# Shaping a minibinder against a pentapeptide repeat protein

The target is a pentapeptide repeat-containing protein from Actinomadura. Its site is a stretch of loops mixing aromatic, charged and small polar residues, which an 83-residue minibinder meets mainly with helices 1 and 4. All structures and outcomes here are computed, and none comes from a laboratory measurement.

Target sequence, possibly a single domain: MMEVRRWPTGGSAAAALRLYLERAAQGVSGPLNAFGLDFTGAELNGLTLKSANFAESVLEGVVFDECVLNRADFTSAKIMRCRFDKVEMMGADLMLAKGRQASFVGAWLSGTEAQNADLREADFRRAFLGGVDFSESDLGGADLRGAELERTFFMASSLIGVRLQGATGTLIGPCVVAPDVELSGQELEKWMASHGATVSVVAP

Starting binder: NIILKKAKEIDLDEELVEELAKNKDNDEKLQEIAAETIEEEAKEEGVDLSDAEKDILVIKGFGFFKDLIKFYRIEKGLIKEDE

Predicted structure:
């Protein structure tokens, strides 16, 4: 049985997690159903939680470092100050998530849908963001240093105050880079370069 | 988000992942594979995609494939994470 570093303090969340882990230990397939549950206090380092349903859950401050969360659903979840460092989180759903100051350092987020998410001050240093859709998201103050942006969508997103040194790849705009300043195409490429990124802007 | 189901499944069979990795330096082929995957998904779901919708999905699929190839090569010990 996978070992939980720190159990959530809420009884419903702990019960759901226990049931999942017991079934997984018996080889019974089926994702964790954590819809709307409160995982406050949990440290879930290294768990395999593929396709887990965390939609509308309360996850503020929860640690997911090094989890396998591919295809997990965090739609409308409260993930403020969550840690997702070095997670496998490919094809996940972060639409409408409230993730201010969440950490995704070194995470694999490839293919994740993150439209309309609040990701202000989130840490994406060295994250893999190929095919991620941040359309209409707020990335104000986020740290993207060293991130890999292979076809990353920033359409109608805010990048005000972002850190970009060492970011590479390709991306799709337009996006807001300062109050009332929206850039696209070659102007966006020049702005990215002036902030230390080596990126090309691709038209859809 | 139904249209990219196959492209987003990290548990794709090893044959597809190996095909992607064989084409790691062939962007045109990777884009072709993405387009074929999206066409198959649209047919299976009975969805009619506009040309603009197809283009967007191919772009997302290509980006996902590039990362998936890198992930696979790291898992097989062929490259390191900082490469």
């Amino acid at each position: 049985m996978m070992e939980v570093r720190r159990w959530p303090t809420g009884g419903s969340a702990a019960a759901a997690l226990r049931l999942y882990l017991e079934r997984a230990a018996q080889g019974v397939s089926g994702p964790l159903n954590a819809f709307g549950l409160d995982f406050t206090g949990a440290e879930l380092n290294g768990l395999t939680l593929k396709s887990a349903n965390f939609a509308e859950s309360v996850l503020e401050g929860v640690v997911f470092d090094e989890c396998v969360l591919n295809r997990a659903d965090f739609t409308s979840a409260k993930i403020m100050r969550c840690r997702f460092d070095k997670v496998e989180m490919m094809g996940a759903d972060l639409m409408l998530a409230k993730g201010r100051q969440a950490s995704f350092v070194g995470a694999w987020l490839s293919g994740t849908e993150a439209q309309n998410a609040d990701l202000r001050e989130a840490d994406f240093r060295r994250a893999f963001l190929g095919g991620v859709d941040f359309s209409e998201s707020d990335l104000g103050g986020a740290d993207l240093r060293g991130a890999e942006l292979e076809r990353t969508f920033f359409m109608a997103s805010s990048l005000i105050g972002v850190r970009l040194q060492g970011a590479t790849g390709t991306l799709i705009g337009p996006c807001v880079v300062a109050p009332d300043v929206e850039l696209s195409g070659q102007e966006l490429e020049k702005w990215m370069a002036s902030h230390g990124a080596t990126v090309s802007v691709v038209a859809p | 988000n139904i249209i990219l189901k196959k492209a987003k499944e990290i548990d794709l069979d090893e044959e597809l992942v190996e095909e992607l990795a064989k084409n790691k330096d062939n962007d045109e082929k990777l884009q072709e594979i993405a387009a074929e995957t999206i066409e198959e998904e649209a047919k299976e779901e009975g969805v009619d995609l506009s040309d603009a919708e197809k283009d967007i999905l191919v772009i997302k699929g290509f980006g996902f494939f590039k990362d998936l190839i890198k992930f696979y090569r790291i898992e097989k010990g062929l490259i390191k994470e900082d490469e």

Each trial makes replacements in the binder and is compared with the baseline, the best design so far.

## 1. How do Q31D and D67V fare?

Q31, in helix 3, grazes target R151. D67, in helix 4, hydrogen-bonds to target S110 and the G130 backbone and rests against W108. The variant scores far below the baseline and has no reliable pose. Valine's side chain cannot form those hydrogen bonds, a plausible cause, though Q31D may contribute.

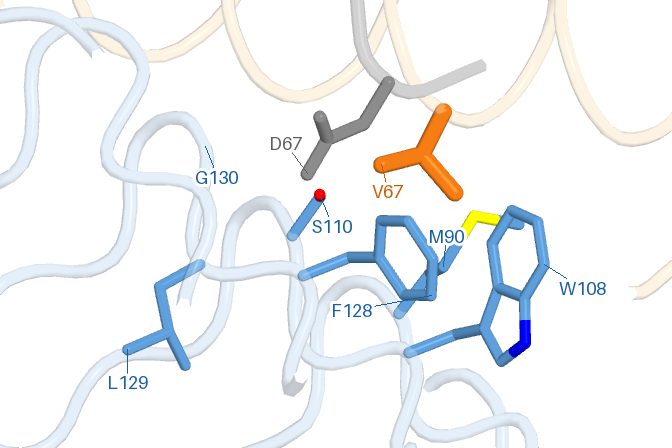
D67V near target W108, S110 and G130, with the old side chain gray, the new one orange and target residues blue. In every panel, a dashed line is a polar contact in that particular model; the description keeps to bonds found in a majority of the models.

## 2. What comes of E9Q and K60N?

E9, in helix 1, lies against target R71, while K60, in helix 4, forms salt bridges with target E113 and D133. The pair underperforms badly in silico, leaving the binder's placement uncertain. Short, neutral asparagine probably cannot satisfy that acidic patch, but its effect is not isolated.

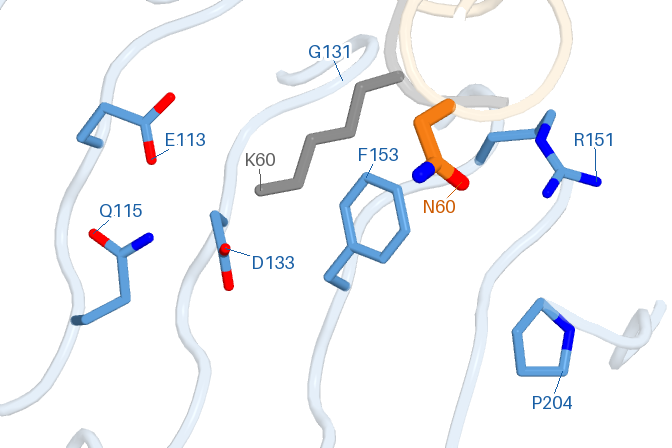
K60N among target E113, D133 and F153.

## 3. What happens with I56L and I74L?

These helix 4 isoleucines touch target F153 and W108, respectively. The prediction is essentially a tie, so neither replacement is kept. Each leucine retains its aromatic partner, suggesting that these contacts tolerate a change in branching.

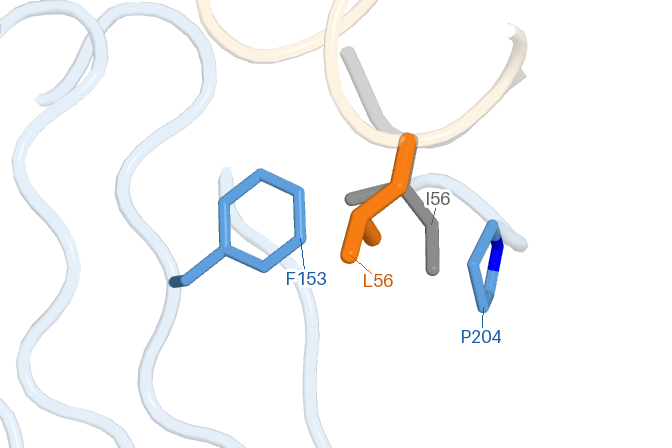
I56L beside target F153 and P204.

## 4. Where do I59S and E83Q lead?

I59, in helix 4, sits against target R151, F153 and P204, whereas terminal E83 has no lasting contact. The variant comes out ahead in the prediction and becomes the baseline.

S59 hydrogen-bonds to target R151 while still touching F153 and P204. Q83 meets target R126 and F128, hydrogen-bonding to the R126 backbone. Either new polar contact could explain the gain.

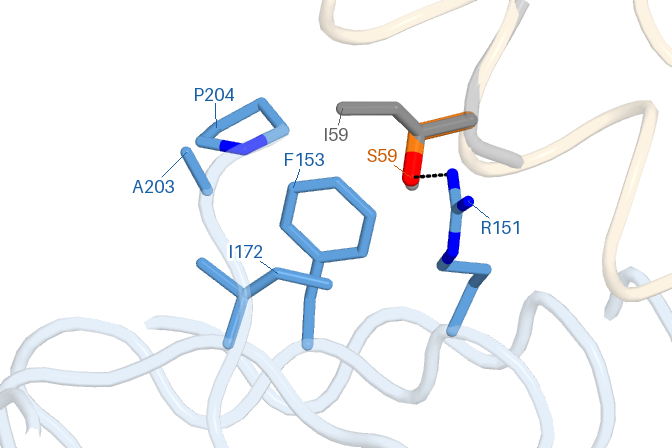
I59S with target R151, F153 and P204.

## 5. How do F62L and D82K compare?

F62, in helix 4, leans on target R151, and D82, in the tail, brushes target E148. The score is about level, and the baseline stands. L62 keeps its contact and K82 forms a salt bridge with target E148, perhaps worth little on a flexible tail.

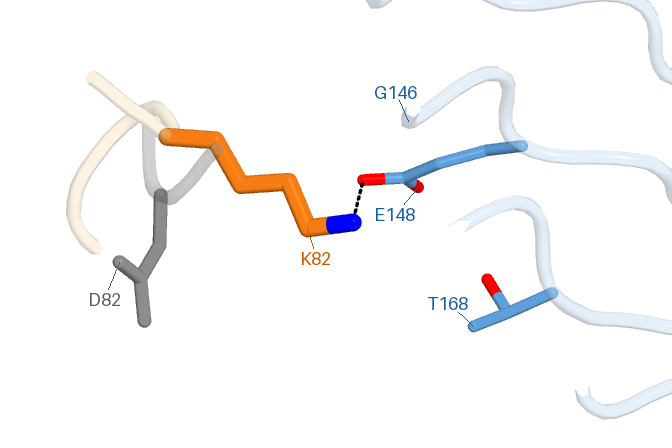
D82K near target E148.

## 6. What follows from K8R and E9W?

In helix 1, K8 touches target G91 and pairs with E113, while E9 only skims target R71. The variant performs much like the baseline in silico and is set aside. Neither new side chain holds a contact, but salt bridges from binder K5 to target D93 and binder K76 to target E88 may compensate.

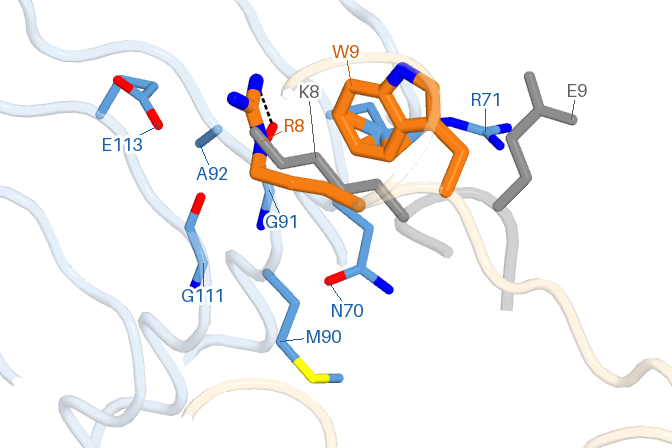
K8R and E9W near target R71, G91 and E113.

## 7. What about K8H and D55N?

K8 again starts with its salt bridge to target E113, and D55, in helix 4, rests on target P204. The prediction hardly moves, so the baseline stays. H8 touches target G91 without the salt bridge, and N55 only grazes P204. New charge pairs, binder E9 with target R71 and binder K70 with target E150, may offset the losses.

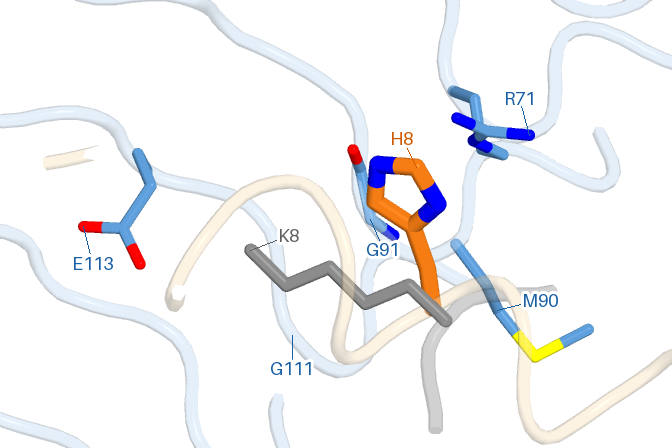
K8H near target G91 and E113.

## 8. What do I56F and K60D do?

I56 contacts target F153 and P204, and K60 bridges target E113 and D133. This design is far inferior by the score, with no dependable pose. Aspartate would put negative charge beside two acids, making repulsion likely, although the bulkier F56 could also interfere.

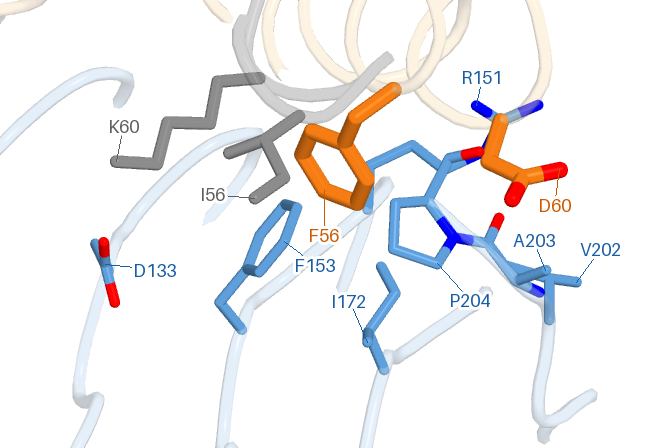
K60D and I56F near target D133, F153 and P204, with the variant laid onto the earlier pose.

## 9. How do D67M and F71I turn out?

D67 hydrogen-bonds to target S110 and G130, while F71, also in helix 4, covers target E88, M90 and W108. The variant comes out far behind in the prediction and cannot be placed with confidence. Losing both a polar anchor and a broad aromatic surface may be responsible, in unknown shares.

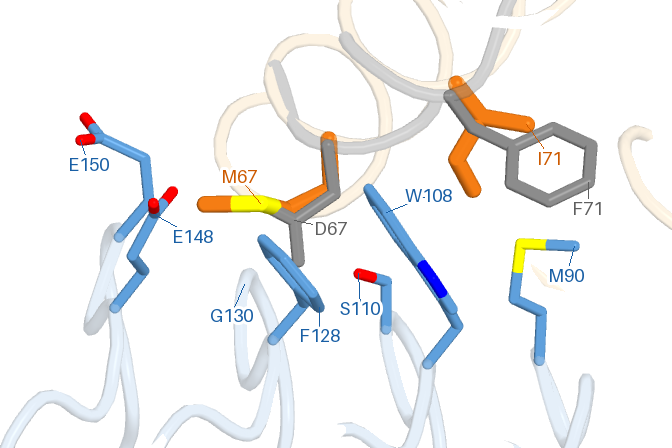
D67M and F71I near target M90, W108, S110 and G130.

## 10. What results from D11A and G61M?

D11, in helix 1, lightly touches target N70 and R71. G61, in helix 4, makes no regular target contact. The pair outperforms the baseline in silico and is carried forward.

Neither new residue holds a target contact, though binder E9 gains a salt bridge with target R71 and binder K8 now meets target G111. Alanine and methionine both favor helices, so the benefit may be indirect.

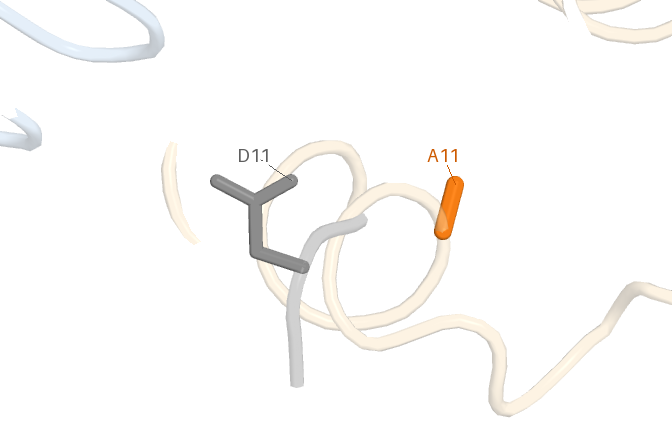
D11A, with the old binder laid onto the new pose and no target residue close enough to draw.

## 11. Where do Q31M and K54L land?

Q31 grazes target R151, and K54, in helix 4, has no persistent partner on the target. They score about even with the baseline and are dropped. M31 and L54 stay just as peripheral, which probably explains the tie.

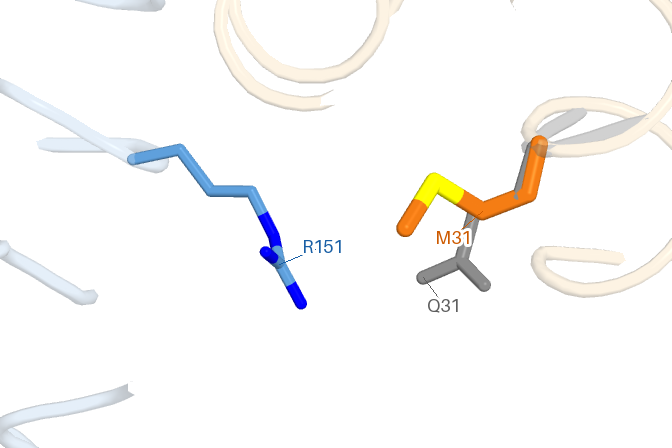
Q31M near target R151.

## 12. What is the effect of F64Q and D67V?

F64, in helix 4, lies over target S110 and G111. D67 now hydrogen-bonds to target S110 and the backbone of L129 and G130. The variant is markedly inferior by the score.

Q64 keeps the same neighbors, and V67 touches target W108, S110 and F128 but makes no hydrogen bonds. Contact alone seems insufficient here, though the lost ring at binder position 64 may matter too.

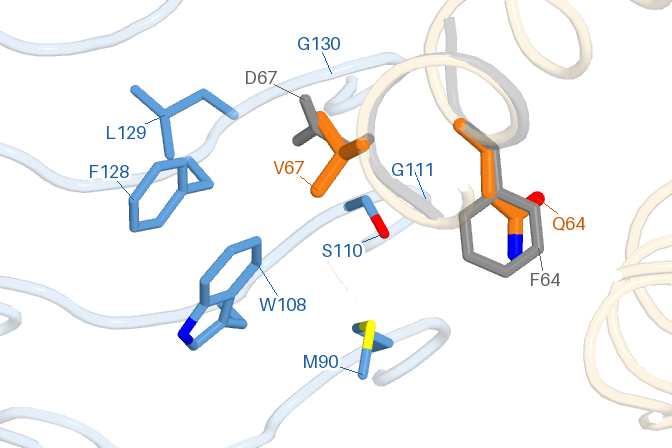
D67V and F64Q near target S110, G111, L129 and G130.

## 13. How does the design respond to K60T and L68Y?

K60 pairs with target E113 and D133, while L68, in helix 4, rests on target M90. The design scores well below the baseline. Y68 still meets target M90, but T60 touches only target G131. The missing salt bridges are the likelier cause, consistent with the other replacements of K60.

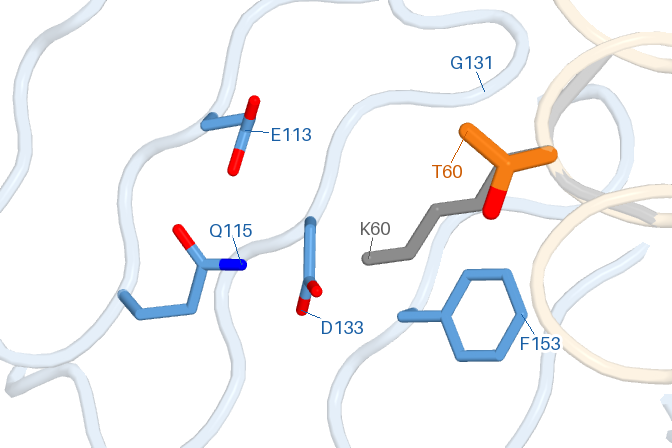
K60T among target E113, G131 and D133.

## 14. What do K8R and I56V bring?

K8 hydrogen-bonds to the target G111 backbone and pairs with E113, while I56 touches target F153. The outcome is roughly unchanged in silico, and the baseline remains. R8 preserves both polar interactions and V56 contacts target F153 and P204, so these similar side chains appear to do similar work.

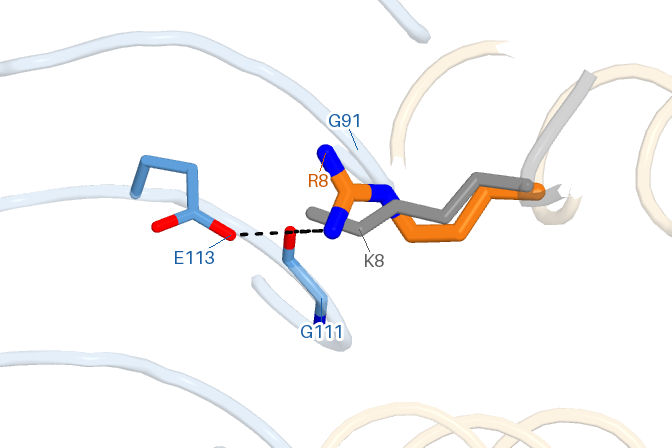
K8R with target G91, G111 and E113.

## 15. What happens with F64E and K70L?

F64 covers target S110 and G111. K70, in helix 4, lies along target W108 and F128 and forms a salt bridge with E148. The pair falls far behind in the prediction, without a trustworthy pose. Leucine cannot make that salt bridge, and glutamate trades a flat ring for a charge, so either could be responsible.

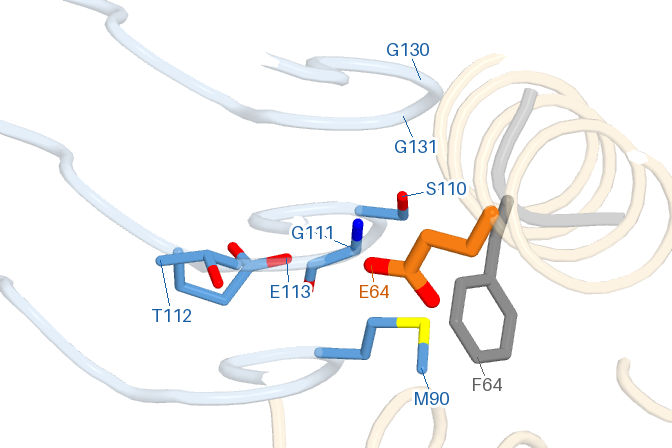
F64E near target S110, G111 and E113, with the variant laid onto the earlier pose.

## Which design is best overall?

The design from trial 10, carrying D11A, I59S, G61M and E83Q, scores far above the start and has a confidently predicted interface.

Final binder: NIILKKAKEIALDEELVEELAKNKDNDEKLQEIAAETIEEEAKEEGVDLSDAEKDILVSKMFGFFKDLIKFYRIEKGLIKEDQ

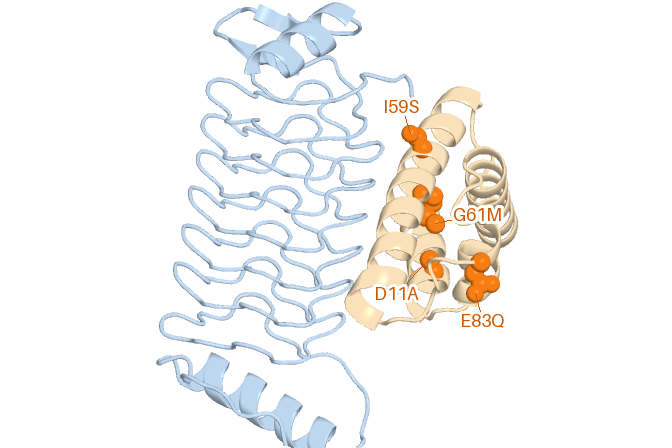
The final complex, with the target pale blue, the binder pale orange and side chains that differ from the start as orange spheres.

## What does this target want from a binder?

The predictions favor an interface carried by binder helix 4, with a long positive side chain at position 60 for target E113 and D133, and a short hydrogen-bond acceptor at 67 for target S110 and the nearby backbone. Every variant replacing K60 or D67 does far worse, although each also carries another replacement.

With less evidence, they favor keeping binder F64 over target S110 and G111, F71 against target M90 and W108, and K70 beside target E148. Serine at binder position 59 suits target R151, while aliphatic residues at 56 suit target F153. Helix-friendly residues at binder positions 11 and 61 may help indirectly, and position 8 is forgiving.

The changes to avoid, by these predictions, are short neutral or acidic side chains at binder position 60, hydrophobic ones at 67, and probably polar ones at 64.